Student: How does a small helical binder grip a surface that mixes exposed aromatic rings, charged side chains and a strand's polar backbone? The target is a RusA family crossover junction endodeoxyribonuclease.

Target sequence: MTSLVVYGRPTTKKNSSRVVMAGKYPKVLPSKAYAQYEQDCLKQLQFFKQRARVSGPVVIRCRYYMPDFRSWPDLVGLLQATSDILTTACIIDDDMWITSYDGSEIVGVDKNNPRVEIDIMEAQPPHVIHEIWNRRKTNGNNK

Starting binder: METAEEIDKEFEEYEKFVEELMKKGLKPEAYILKSYLTNARQMSPAARLEFLEILRELVEEALKRQ

Co-folded model of the target and the binder:
């Protein structure tokens, strides 16, 4: 089991997209809040890639602490954001290999220490996803 | 070679430094260091020494930006 803590206000992509007018044409802008959150997470994770990496099918438990009750995110959105960030940081191979988010939750409020606590475990064999992983590993297609 | 007690004391000193950064409103810098300290403490004693060496460099860089 590998455990990591990433500090910052947990942020989803959903809360961050907006449509604005650029002249007479609508334009979808990415949220500055999510872009900053992602960057901050990647900077924190960069030093642990080699020691925290878990290859193959995984179970990921995410425990989120918000700094306040404002802009309360949905759990599914947070799980997607964290999964994408872990993939980008090369901590896991891809979201596709996440078999379960067992015990993941938004725990509550911690004003001074907003964060996600992340536990990454190898998925227990035999699991159907291991067969897919092994077939792709033999063919060199694991991502 | 540093003892486990000396390593733990140095980690405590850096945790106080992070609190100072937070009081100054330097949250992005503080979060990087805080994450590093928290995650390094979860490692074995041997791995914590390696992380301590990197941490010293990160703190020196943070001090230059003040």
């Amino acid at each position: 089991m590998t455990s990591l803590v990433v500090y910052g206000r947990p942020t989803t992509k959903k809360n961050s997209s907006r449509v604005v007018m650029a002249g007479k044409y609508p334009k979808v802008l990415p949220s500055k809040a999510y872009a900053q959150y992602e960057q901050d997470c990647l900077k924190q994770l960069q030093f642990f890639k080699q020691r925290a990496r878990v290859s193959g099918p995984v179970v990921i438990r995410c425990r989120y602490y918000m700094p306040d009750f404002r802009s309360w995110p949905d759990l599914v959105g947070l799980l997607q954001a964290t999964s994408d960030i872990l993939t980008t940081a090369c901590i896991i191979d891809d979201d596709m290999w996440i078999t379960s988010y067992d015990g993941s939750e938004i725990v509550g409020v911690d004003k001074n220490n907003p964060r996600v606590e992340i536990d990454i475990m190898e998925a227990q064999p035999p699991h159907v996803i291991h067969e897919i992983w092994n077939r792709r590993k033999t063919n060199g297609n694991n991502k | 070679m540093e003892t486990a007690e000396e390593i733990d004391k140095e980690f405590e000193e850096y945790e106080k430094f992070v609190e100072e950064l937070m009081k100054k409103g330097l949250k992005p810098e503080a979060y990087i260091l805080k994450s590093y300290l928290t995650n390094a403490r979860q490692m074995s004693p041997a791995a914590r020494l390696e992380f301590l060496e990197i941490l010293r460099e990160l703190v020196e860089e943070a001090l230059k930006r003040q």

Tutor: It must cover the rings without burying polar groups unpaired. The binder's second helix lies against the target's Val5 and Tyr7, while its second and third helices meet the target's Phe47 and Phe48. All structures and binding outcomes here are computed, not measured. Each trial alters the template, the best binder so far. Changed residues are the binder's, and the partners they touch are the target's.

Student: The first trial is Asn39Met with Gln42Ser. Asn39 touches Leu4 and Phe48 and hydrogen-bonds to Val5's backbone; Gln42 touches Ser3.

Tutor: Predicted binding is reduced, with no reliable placement of the binder. Methionine's side chain cannot make that hydrogen bond, a possible cause.

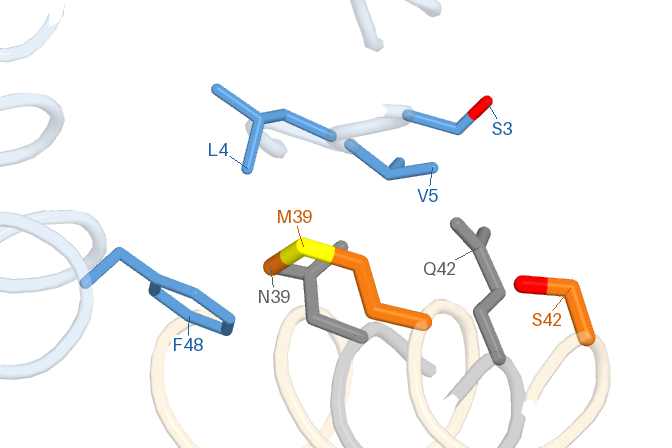
Asn39Met and Gln42Ser near Ser3, Leu4, Val5 and Phe48, with old side chains gray, new ones orange and target residues blue. Only one of the repeated predictions is pictured each time, with dashes for its possible hydrogen bonds; the text counts only contacts that most of the models share.

Student: What about Ser35Asn, Gln42Arg, Ile54Arg and Leu58Lys? Ser35 touches Tyr7 and hydrogen-bonds to Gln44 and Val5's backbone, Gln42 meets Ser3, and Ile54 and Leu58 cover Phe47.

Tutor: Predicted affinity falls sharply, and the pose becomes uncertain. Charges may cover Phe47 poorly, or asparagine may crowd position 35.

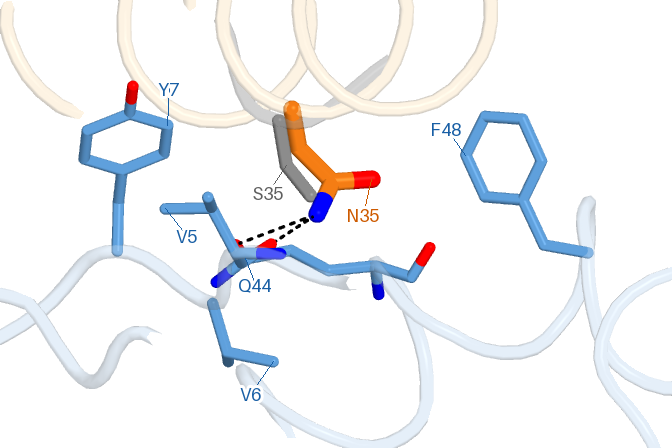
Ser35Asn near Val5, Tyr7 and Gln44.

Student: Next come Tyr31Gln, Thr38Ile, Phe51Tyr and Leu58Gln. Tyr31 rests against Tyr7, Gly8 and Pro114; Thr38 touches Val5 and hydrogen-bonds to Tyr7; Phe51 meets Phe48 and Arg51; Leu58 meets Phe47.

Tutor: The set is predicted to impair binding, leaving no trustworthy pose. Lost nonpolar contact or Thr38's missing hydroxyl could be responsible.

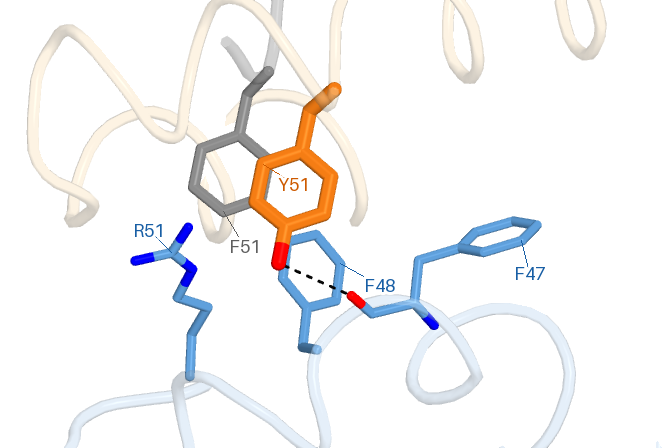
Phe51Tyr near Phe47, Phe48 and Arg51.

Student: And Ser35Ala with Phe51Val, replacing the serine bonded to Val5 and Gln44 and the ring against Phe48 and Arg51?

Tutor: Predicted binding is improved, and this becomes the template. Ala35 touches Tyr7 and Gln44 without hydrogen bonds, and Val51 reaches both target phenylalanines. The binder's Met43 gains contact with Arg51, while its Gln42 leaves Ser3. Smaller side chains may let the helices settle better.

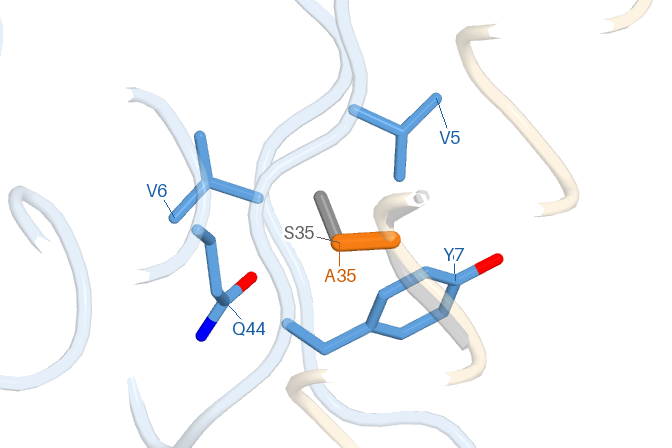
Ser35Ala near Val5, Tyr7 and Gln44.

Student: What does Asn39Tyr do alone, at the contact with Leu4, Val5 and Phe48?

Tutor: Predicted affinity drops steeply, and the binder's position is unclear. The ring probably neither fits nor reproduces the bond to Val5's backbone.

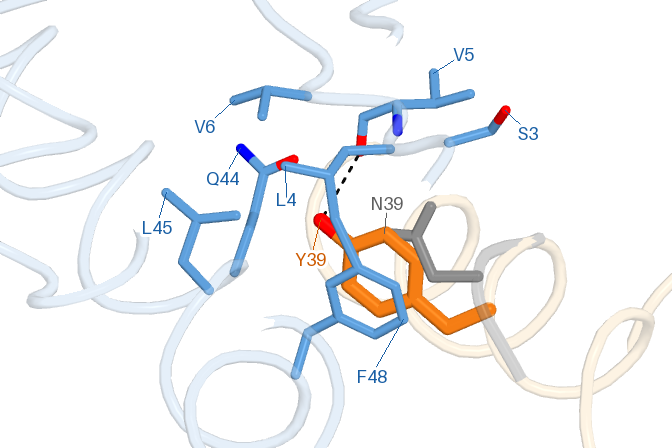
Asn39Tyr near Leu4, Val5 and Phe48.

Student: Then Asn39Ser, Ala40Ser, Ala47Gly and Glu50Lys? Asn39 bonds to Val5, the alanines graze Phe48 and Phe47 respectively, and Glu50 touches Phe47 and forms a salt bridge with Arg51.

Tutor: Predicted binding is greatly reduced, without a dependable pose. Serine may be too short to reach Val5, and lysine could repel Arg51.

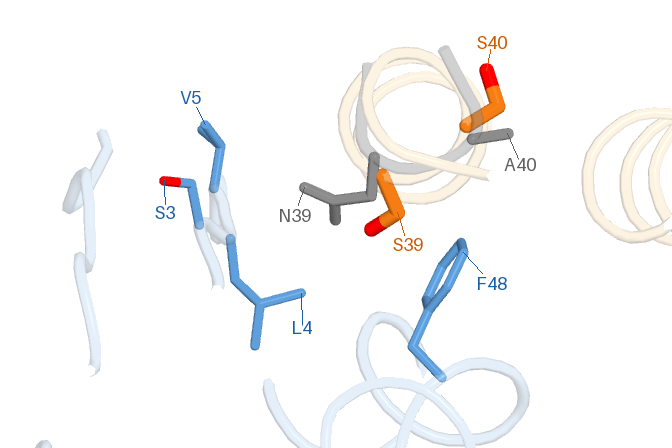
Asn39Ser and Ala40Ser near Leu4, Val5 and Phe48, with the variant laid onto the earlier design's pose.

Student: How about Thr38Val, Ala40Leu, Ala47Leu and Val51Thr? Thr38 touches Val5 and bonds to Tyr7, the alanines skim the target's phenylalanines, and Val51 contacts both rings.

Tutor: Predicted affinity falls. Val38 keeps both neighbors but loses the hydrogen bond, Leu40 only brushes Phe48, and Thr51 retains just Phe47. Leu47 reaches Arg51, which the binder's Met43 leaves. The lost bond and thinner cover of Phe48 may both matter.

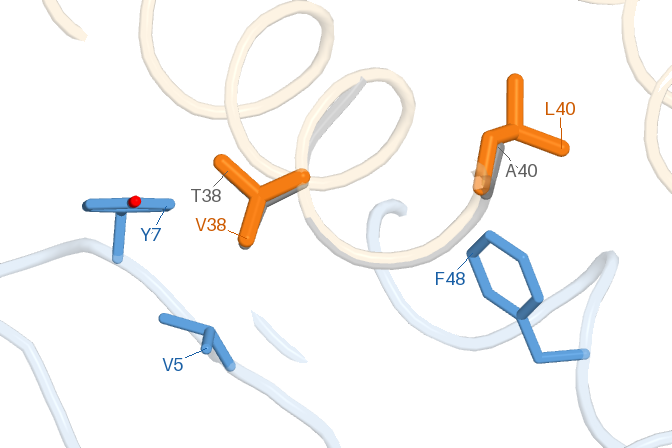
Thr38Val and Ala40Leu near Val5, Tyr7 and Phe48.

Student: Now Lys34His with Tyr36Ile. Lys34 lies along Tyr7 and hydrogen-bonds to Asn113; Tyr36 contacts Gln44, Phe47 and Phe48.

Tutor: The pair is predicted to impair binding severely, and no clear pose emerges. Both replacements are shorter and may not span those partners.

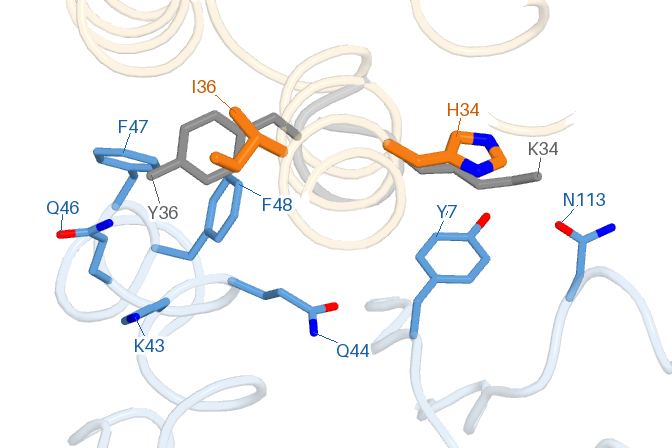
Tyr36Ile and Lys34His near Tyr7, Phe47, Phe48 and Asn113.

Student: What of Asn39Met with Val51Leu, altering the bond to Val5 and the contact with both phenylalanines?

Tutor: Predicted affinity falls a long way, and the placement is unreliable. The missing backbone bond is again a suspect, so leucine cannot be judged separately.

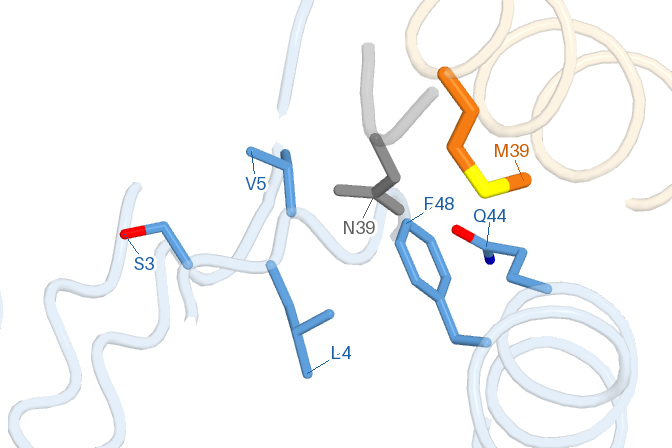
Asn39Met near Leu4, Val5 and Phe48.

Student: And Met43Leu alone? This loop methionine touches Phe48 and Arg51.

Tutor: Predicted affinity rises, giving a new template. Leu43 keeps only Phe48, which the binder's Ala40 now contacts more fully. The less flexible leucine may seat that ring more snugly.

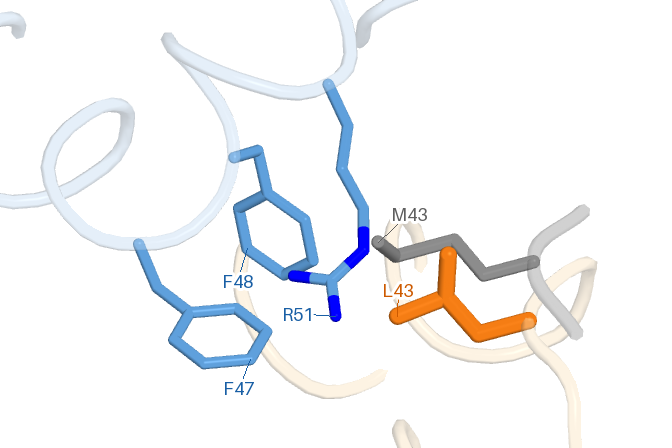
Met43Leu near Phe47, Phe48 and Arg51.

Student: Next are Tyr36Arg and Leu43Met. Tyr36 touches Gln44 and both phenylalanines and now hydrogen-bonds to Lys43's backbone; Leu43 touches Phe48.

Tutor: Predicted binding is much reduced, with the pose in doubt. Only Arg36 distinguishes this design from the previous template, which has a defined pose, so a flexible, charged chain apparently cannot replace the ring.

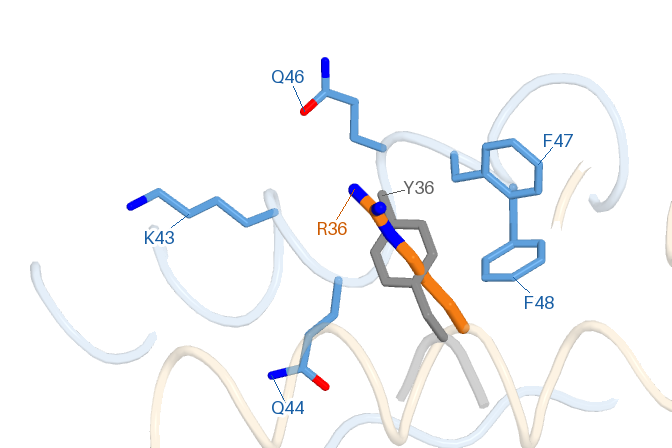
Tyr36Arg near Lys43, Gln44, Phe47 and Phe48.

Student: What about Tyr31Leu, Lys34Ala, Ala40Leu and Ala47Val? Tyr31 and Lys34 cover Tyr7 and reach Pro114 and Asn113 respectively; Ala40 meets Phe48; Ala47 grazes Phe47 and Arg51.

Tutor: They are predicted to impair binding heavily, and the binder finds no convincing position. Stripping cover from Tyr7 is one plausible cause.

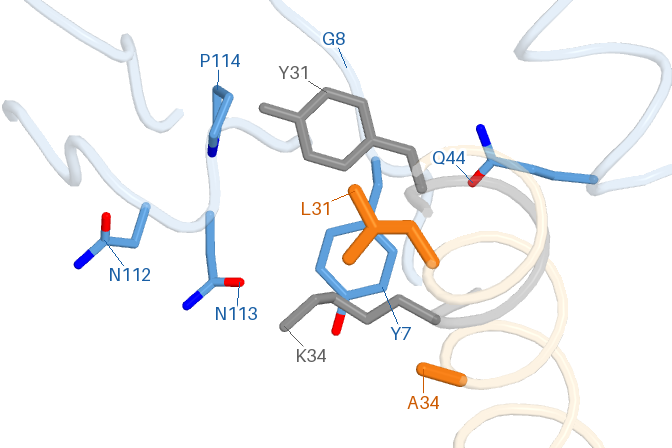
Tyr31Leu and Lys34Ala near Tyr7, Asn113 and Pro114.

Student: And Tyr36His with Glu50Ile? Tyr36 spans Lys43, Gln44 and the phenylalanines; Glu50 touches Phe47 and pairs with Arg51.

Tutor: Predicted affinity plunges, leaving the pose unresolved. Histidine may be too small and polar here, and isoleucine cannot form the salt bridge.

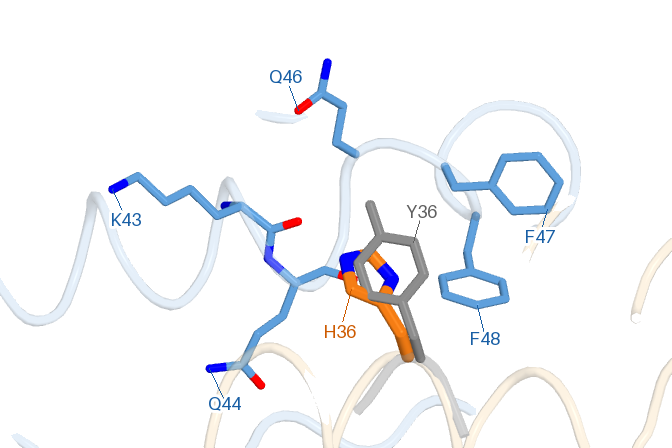
Tyr36His near Lys43, Phe47 and Phe48, with the variant laid onto the earlier design's pose.

Student: Then Asp8Glu, Pro28Ser, Gln42Arg and Ile54Pro? Asp8 and Gln42 have no lasting partner, Pro28 brushes Asp40, and Ile54 touches Phe47.

Tutor: Predicted binding is improved, and all four enter the template. Ser28 hydrogen-bonds to Asp40, Arg42 touches Val5, Pro54 keeps Phe47, and Glu8 stays clear. The added contacts may outweigh proline's usual strain on a helix, though no change is tested alone.

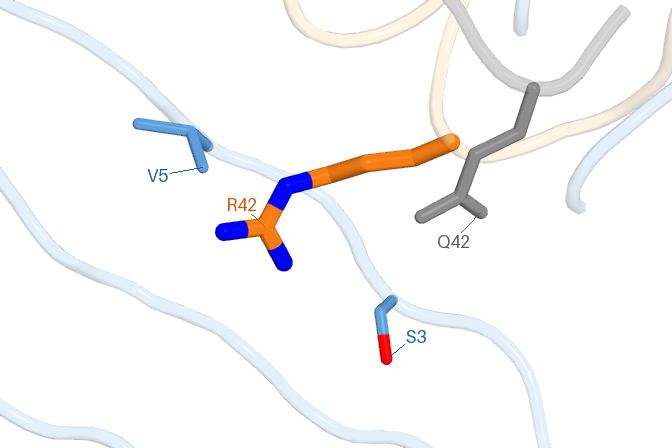
Gln42Arg near Ser3 and Val5.

Student: How does Asn39Pro fare, where asparagine touches Leu4 and Phe48 and bonds to Val5?

Tutor: Predicted binding is strongly reduced, with no credible pose. Proline may bend the helix, and like every replacement tried here, it lacks asparagine's side-chain amide.

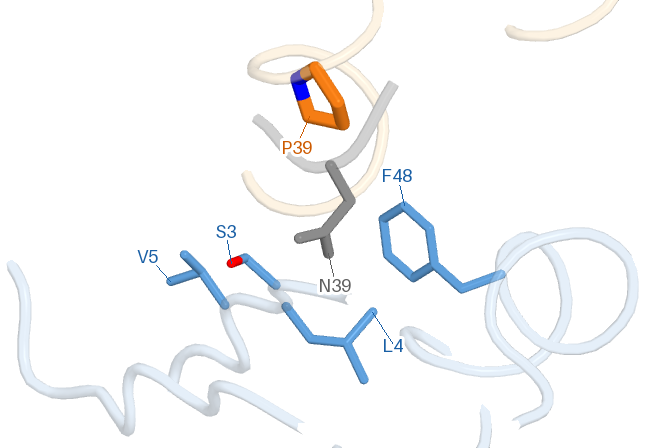
Asn39Pro near Leu4, Val5 and Phe48.

Student: Now Tyr31Val with Ile32Leu. Tyr31 contacts Tyr7, Gly8 and Pro114; Ile32 contacts Lys43 and Gln44.

Tutor: Predicted affinity falls substantially. Leu32 keeps both partners, but Val31 merely grazes Tyr7 and Gln44. The binder also loses Ser28's bond to Asp40 and Val51's contact with Phe47. Removing the ring probably loosens the fit.

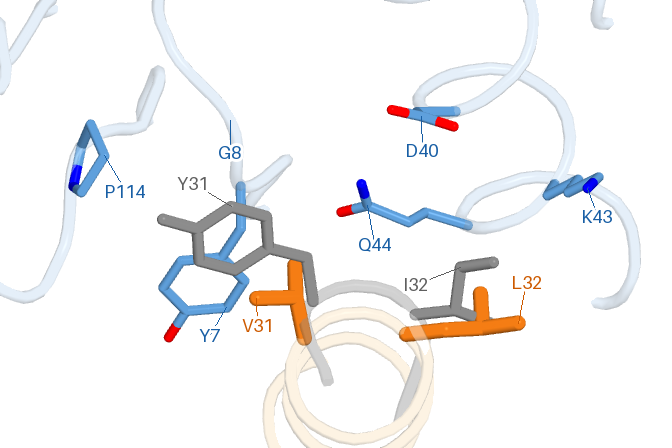
Tyr31Val and Ile32Leu near Tyr7, Lys43, Gln44 and Pro114.

Student: And Ile32Val with Ala40Gly? Ile32 lies against Lys43 and Gln44, and Ala40 against Phe48.

Tutor: The pair is predicted to improve binding and is kept. Val32 retains both partners, Gly40 hardly reaches Phe48, and the binder's Tyr36 gains a hydrogen bond to Phe47's backbone. Trimming bulk may let the tyrosine shift into place.

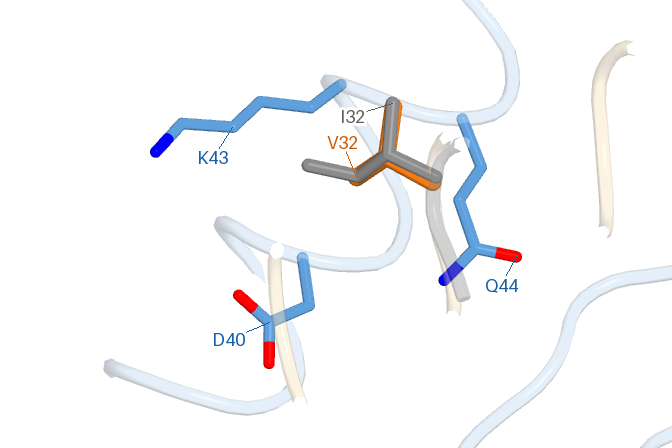
Ile32Val near Asp40, Lys43 and Gln44.

Student: Which design is best overall?

Tutor: This last one, with a confidently modelled interface and far better predicted binding than the start: METAEEIEKEFEEYEKFVEELMKKGLKSEAYVLKAYLTNGRRLSPAARLEVLEPLRELVEEALKRQ

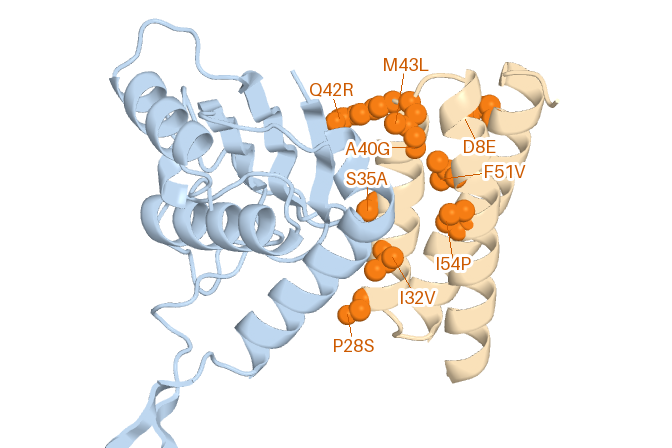
The final complex, with the target pale blue, the binder pale orange and side chains that differ from the start as orange spheres.

Student: So what does this target want?

Tutor: The predictions favor two aromatic anchors on the binder: Tyr31 against Tyr7 and Pro114, and Tyr36 against Phe47 and Phe48. Between these patches, they favor Asn39 bonded to Val5's backbone. Leucine suits binder position 43, beside Phe48.

With less certainty, since these changes come in groups, they favor compact residues at binder positions 32, 35, 40 and 51, nonpolar cover for Phe47, and polar partners: Ser28 for Asp40, Lys34 for Asn113, Thr38 for Tyr7 and Glu50 for Arg51. The binder's Arg65 sits near the target's like-charged Lys43, an untested possible weakness. Above all, the predictions argue against replacing Asn39 or trading either anchor tyrosine for a smaller or charged side chain.